The target is a phage tail assembly chaperone from Pseudomonas.

Target sequence: MEYYLDEKNGALFAYDDTDAAEKFAPKHLKPISGQRAKAIIEELNKPLPISMTVKERKWRDDELSSVMWLRERHRDQLEIEAPTSIDAEKFKELLLYMQALRDWPQSPDFPQIEHRPVAPSWIAEQTR

Starting binder sequence: SSEELLELAKFLKESLERNLKYAEENGSDLYLPMQIPMKEKDKIKGIFIYRPRLPKEEAIEKYKEYLELFDEAIEILEEE

Co-folded model of the target and the binder:
Amino acid sequence: MEYYLDEKNGALFAYDDTDAAEKFAPKHLKPISGQRAKAIIEELNKPLPISMTVKERKWRDDELSSVMWLRERHRDQLEIEAPTSIDAEKFKELLLYMQALRDWPQSPDFPQIEHRPVAPSWIAEQTR
Amino acid sequence: SSEELLELAKFLKESLERNLKYAEENGSDLYLPMQIPMKEKDKIKGIFIYRPRLPKEEAIEKYKEYLELFDEAIEILEEE
């Protein structure tokens, strides 16, 4: 394996053997050691870290999804004039929480987990 | 050697697959290496590796193209 590096733009050329390199490698490129080339390739191919903003937006989307059924149940119960499983005060708390979740990515505290919108405590007691 | 080139091509294909998945799931500002097999007369002679910063949509399109090229290149190298 023969390796060449364009130091101006970081382009790396890997050739099968010396004959391929002599035939095809651009003449202005500098040959580099296989050890250096391997280090460059391994660094290039490290997984990029998922940003905290991406992770925190996913949490927000998942949390919104996890409480949506409570809003739909309440609306359905009102529409059929059935007794509601949660009262109007709890429903307002739910809507305020859902709005805080929608606004969370625009908060100056985002993506700090310790500053997440806090769910009403009664939500954890609900069963589908 | 062509054996070493095959090992490199397989490694880079796996990296392309991981980076494509990352780009599809995540943000718009990615450093995605471009990786292209070099062919001559149905033989693979080398690999060109470049590190542009690409917009997400362009990066995704390029990686799908390169995965196809790497699949072909690996098949050729395995027959050699």

All structures and all changes in binding described here are computational estimates, not measurements.

The first mutant is E4H/R51Y. In the starting binder, which serves as the initial baseline, E4 in helix 1 rests against target M1, and loop residue R51 against target L44. With these substitutions, the target is predicted to be held more weakly. No reliable pose emerges, so contacts cannot explain the decrease, and both substitutions are dropped.

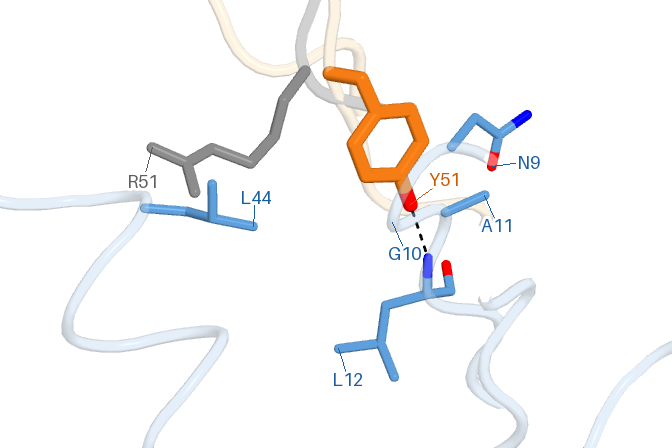
R51Y near target G10, A11 and L44, with the old side chain in gray, the new one in orange and target residues in blue. Dashes in these pictures mark polar contacts in a single prediction; the text goes by what most predictions agree on, which may be fewer bonds.

In L12Y/I49K, binder L12 in helix 1 only grazes target I41, whereas binder I49 in strand 2 forms a backbone hydrogen bond with target L12 and packs against target L12 and I41. The prediction is greatly reduced binding, and the baseline stands. The complex cannot be modelled reliably. Burying a charged lysine in a hydrophobic patch is a plausible cause, although the bulkier tyrosine may contribute.

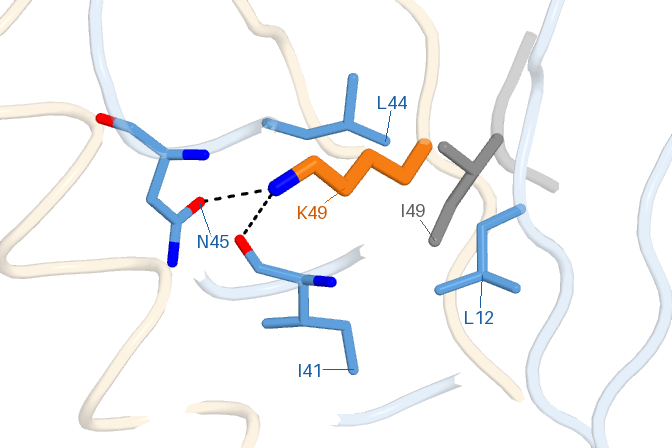
I49K beside target L12, I41, L44 and N45.

K45R replaces a strand 2 lysine that pairs with the backbone of target D16 and lies against target F24. Compared with the baseline, computed binding is stronger. R45 keeps both contacts, touches target A20 and adds salt bridges to target D16, D17 and D19. Its broad guanidinium group probably suits this acidic cluster well enough to offset the nearby positive charge of target K23. K45R enters the baseline.

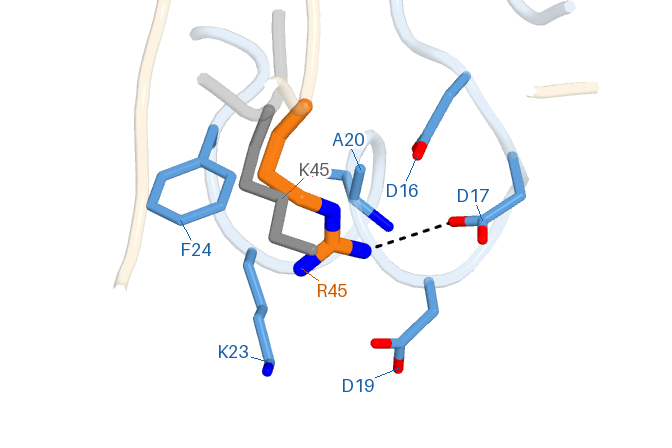
K45R among target D16, D17, D19, A20, K23 and F24.

E4K/R51F returns to the binder residues touching target M1 and L44, respectively. Applied to this binder, the pair is predicted to be detrimental and is not retained. K4 still meets target M1, and F51 contacts target G10 and L44, but binder S1 loses its backbone hydrogen bond to target D16. That loss, the charge reversal or the removal of arginine could each be responsible.

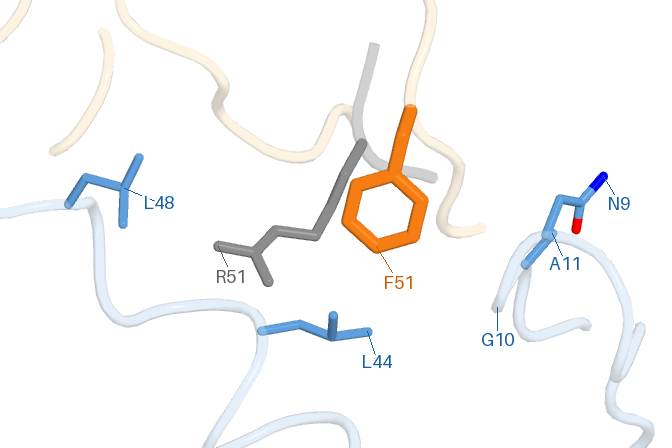
R51F with target N9, G10, A11, L44 and L48.

R45H/I47Q alters two strand 2 residues: R45, which engages the target's three aspartates, and I47, which pairs with the backbone of target A14. Modelled binding deteriorates sharply, leaving the baseline unchanged. The mutant has no dependable pose. A shorter, mostly neutral histidine is unlikely to sustain the salt bridges, and glutamine may support the strand less well than isoleucine.

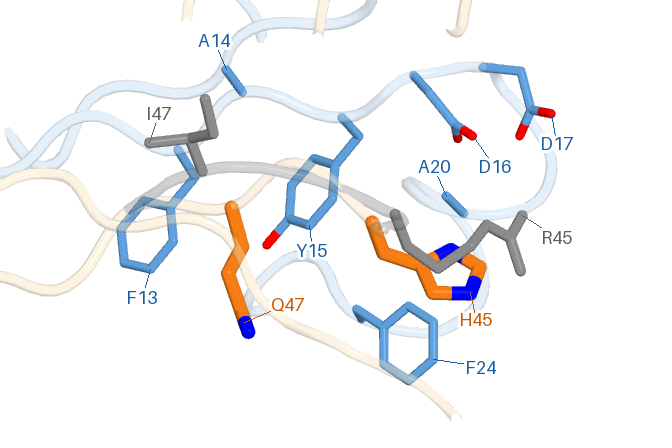
R45H/I47Q laid onto the baseline pose, near target A14, D16, D17 and F24.

G46M adds a side chain in strand 2, where glycine makes only faint contact with target A14 and Y15. Were it adopted, the target would be expected to be held far more weakly, so glycine stays. No trustworthy complex is obtained, but the single substitution identifies position 46 as sensitive. There may be too little room for methionine where the binder and target strands meet.

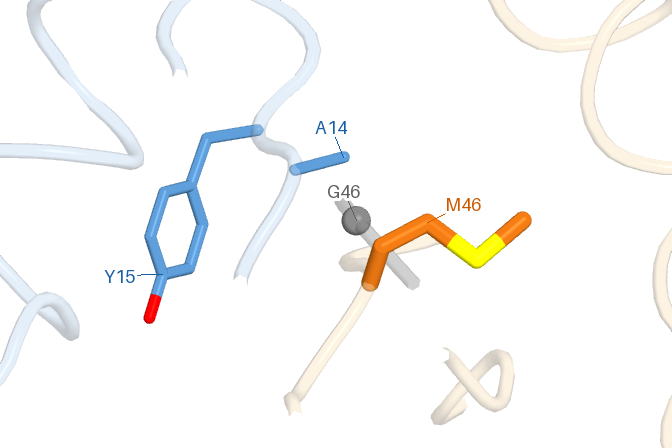
G46M superimposed on the baseline pose beside target A14 and Y15.

L12I/D29Q changes binder L12, which brushes target I41 and N45, and loop residue D29, which has no persistent target contact. The calculation indicates reduced binding, and neither substitution is kept. I12 only grazes target N45 and Q29 remains unengaged, while binder F11 and L30 gain contacts with target E42 and L48, respectively. These contacts do not explain the decrease.

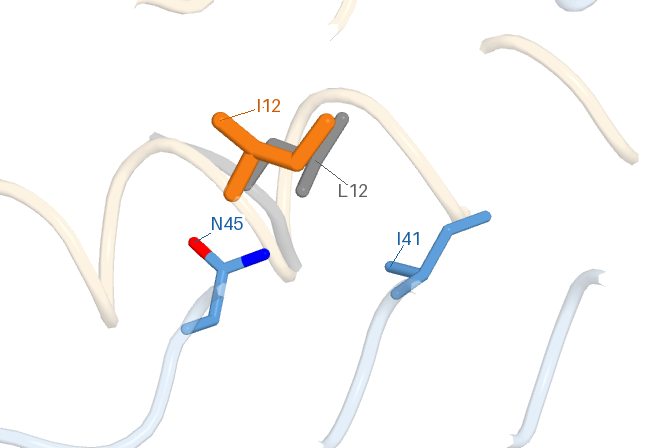
L12I facing target I41 and N45.

M38L/R45S replaces the strand 1 methionine lying against target Y15 and the arginine bridging to target D16, D17 and D19. Against the baseline, predicted binding is weaker, and the pair is discarded. L38 still contacts target Y15, and S45 retains the backbone bond and the contact with target F24, but the salt bridges disappear. The pose also shifts: binder S15 leaves target N45 for the backbone of target L44, and binder S2 bonds to target D16. Lost charge pairing is the likeliest cause, though M38L cannot be excluded.

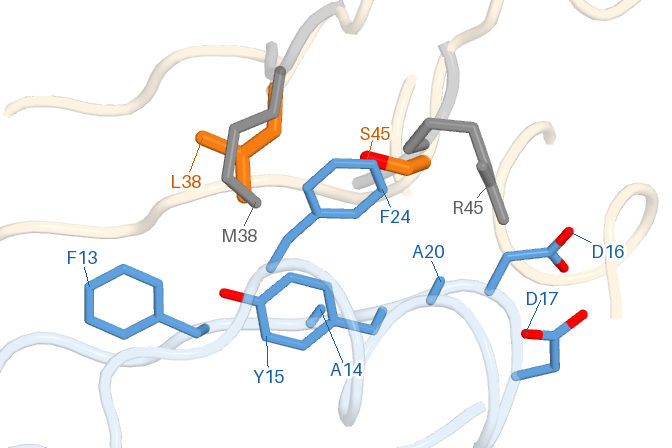
M38L/R45S with target Y15, D16, D17, A20 and F24.

S15K/E40Q affects S15 in helix 1, which sits against and hydrogen-bonds to target N45, and E40 in strand 1, which touches target F24. In this binder, the combination is predicted to be highly detrimental and is not carried forward. Its placement on the target is uncertain. Lysine may be too large for the space beside target N45, and glutamine removes a negative charge near target K23.

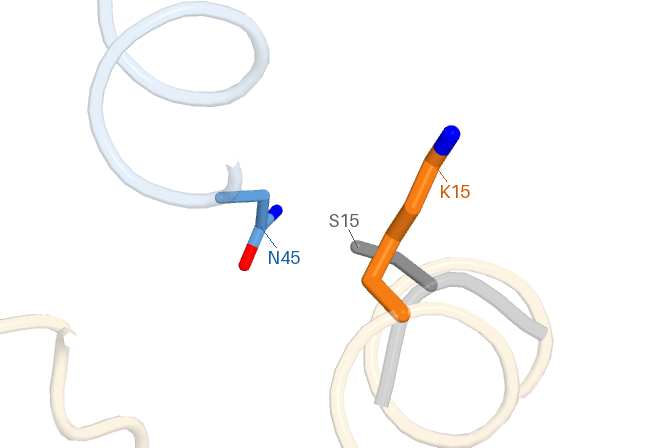
S15K next to target N45.

F48L/R51W changes F48 in strand 2, which packs against target A11 and F13, together with R51 beside target L44. Computed binding declines, so the baseline is retained. Binder L48 keeps only the contact with target F13, although W51 reaches target G10, I40 and L44 and binder R18 gains a hydrogen bond to target N45. The additions apparently do not compensate for losing the phenyl ring, the arginine or both.

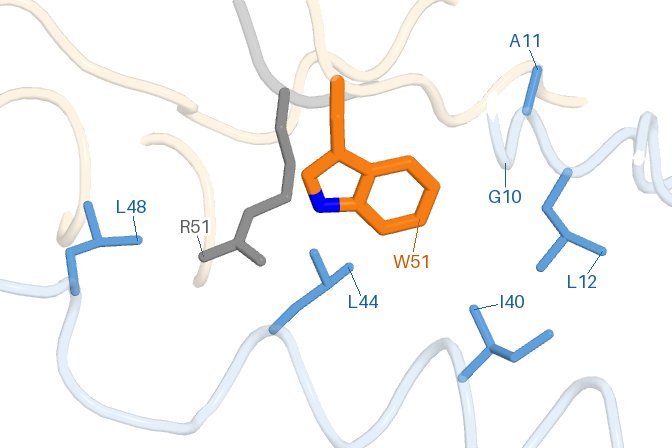
R51W among target G10, I40, L44 and L48.

L5H/I47V involves L5 in helix 1, in contact with target M1, and I47, the backbone partner of target A14. With this pair in place, the predicted hold on the target is much weaker, and both substitutions are set aside. No reliable pose is available. Valine generally suits strands, which points toward polar histidine disturbing the packing at target M1, but the two effects are not separated.

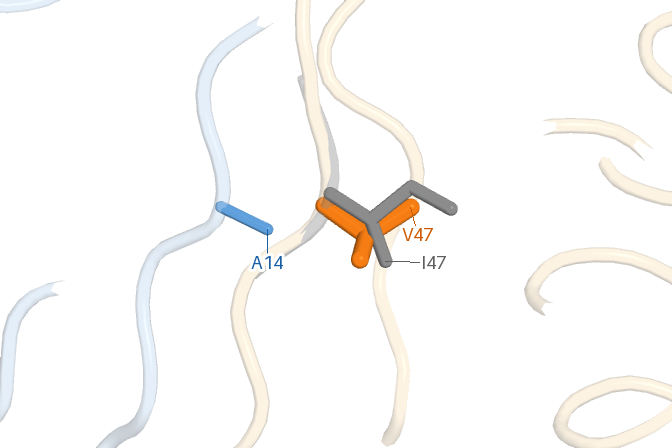
I47V opposite target A14.

L12Q/E40D replaces binder L12, in marginal contact with target I41 and N45, and binder E40, which rests on target F24. The prediction is enhanced binding. Q12 hydrogen-bonds to target N45, and D40 forms a salt bridge with target K23 while still touching F24. Binder P33, I49 and R51 gain contacts with target N45, L44 and L48, respectively, while binder L8 loses target I41. Glutamine's amide and aspartate's shorter reach may both suit their polar partners, and neither can be credited alone. Both join the baseline.

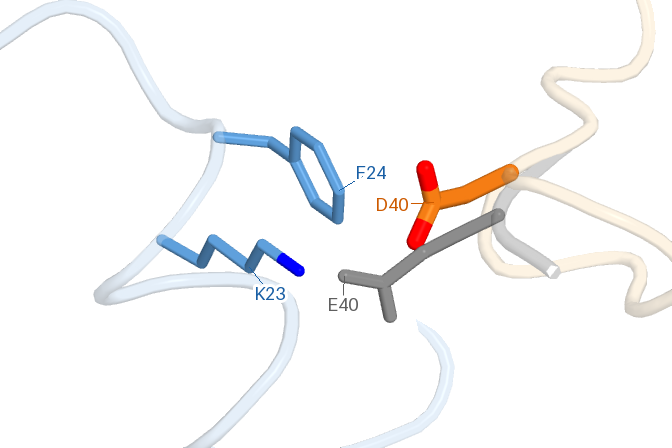
E40D beside target K23 and F24.

S1G/Y31N changes the binder's N-terminal serine, backbone-bonded to target D16, and a loop tyrosine lying against target L48. Relative to the baseline, modelled binding is stronger. G1 now only brushes target D16, but N31 preserves the packing against target L48 and adds a hydrogen bond between their backbones. Asparagine may let the loop adopt a shape that pairs with the target chain, although glycine could also contribute. Both substitutions are carried forward.

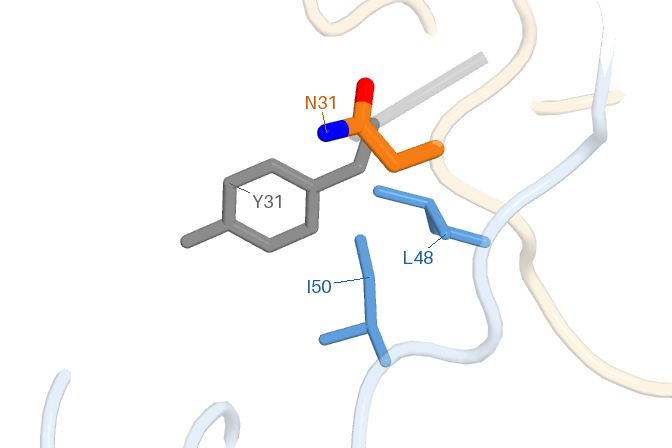
Y31N near target L48 and I50.

S15A/L30V replaces the serine hydrogen-bonded to target N45 and a loop leucine that skims target L48, P49 and I50. Applied to the baseline, the pair is predicted to be beneficial. A15 gives up the hydrogen bond but stays against target N45, and V30 settles onto target P47 and L48, while binder N31 loses its packing on that leucine. Alanine may stabilize helix 1, and compact valine may fit the target loop more closely. This mutant becomes the baseline.

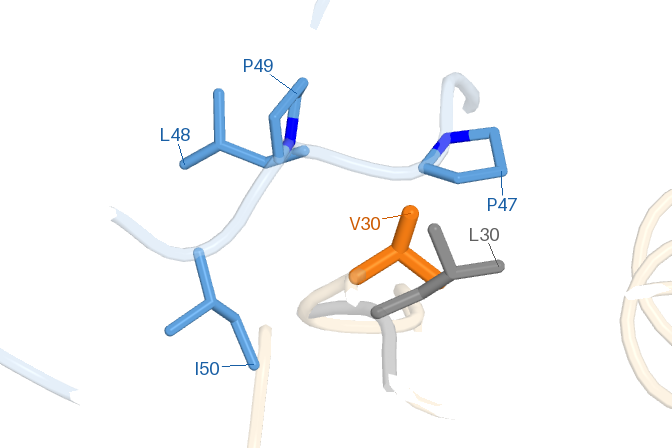
L30V alongside target P47, L48, P49 and I50.

F48A/E75R changes F48, now against target F13 and Y15, and E75 in helix 2, which has no lasting target contact. Predicted binding deteriorates, and the pair is rejected. A48 touches only target F13, which binder M38 now also contacts. Farther away, binder D29 loses a backbone hydrogen bond to target I50, and V30 separates from target P47 and L48. The result agrees with the F48L mutant in suggesting a role for the aromatic ring, though both carry a second substitution.

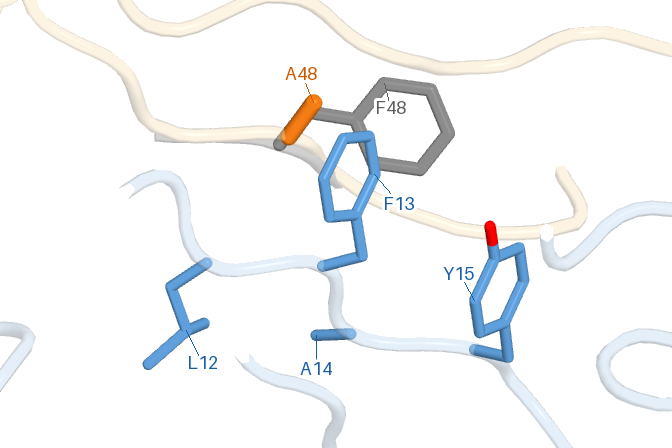
F48A with target L12, F13, A14 and Y15.

K62I/L69D alters two helix 2 residues, neither in sustained contact with the target. If it were adopted, the target would be held more weakly according to the prediction, so the baseline stays. Neither new residue engages the target, and binder P33 loses its contact with target K46. The contacts explain little; exchanging charged and hydrophobic side chains may disturb the binder's own fold.

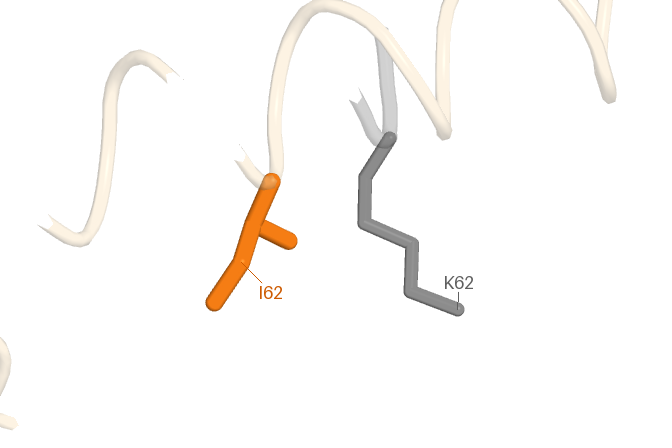
K62I, with no target residue close enough to be drawn.

The best design overall is S1G/L12Q/S15A/L30V/Y31N/E40D/K45R. It is predicted to bind far better than the starting binder, and its interface is modelled with confidence.

Final binder sequence: GSEELLELAKFQKEALERNLKYAEENGSDVNLPMQIPMKDKDKIRGIFIYRPRLPKEEAIEKYKEYLELFDEAIEILEEE

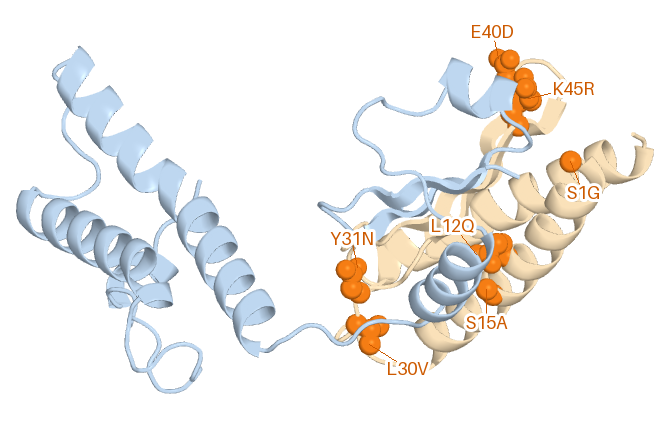
The whole final complex, with the target in pale blue, the binder in pale orange and side chains that differ from the start as orange spheres.

The predictions favor a binder whose strand 2 pairs with the target backbone, joining binder positions 45, 47 and 49 to target D16, A14 and L12. Along this strand they favor glycine at 46, isoleucine at 47, phenylalanine at 48 against target F13 and Y15, and a hydrophobic residue at 49 against target I41 and L44. Complementary charges lie at one end: binder R45, the only gain isolated as a single substitution, meets target D17 and D19, and binder D40 meets target K23. At the other end, binder R51 hydrogen-bonds to the backbone of target E43, L44 and K46, a role aromatic side chains are unlikely to fill.

Around target N45, the preferred combination is a hydrogen-bonding amide at binder position 12 and a small side chain at 15. Earlier in the same helix, binder E4 and L5 cover target M1. The binder loop extends the interface, with compact V30 against target P47 and L48, backbone bonds from D29 and N31 to target I50 and L48, and a salt bridge from D29 to target K55.

The predictions disfavor bulk at binder position 46. With less certainty, because the substitutions occur in pairs, they also disfavor lysine at 15 or 49, histidine at 5, loss of glutamate at 4, shorter side chains at 45 or 48, aromatics at 51, and swaps between charged and hydrophobic residues in helix 2.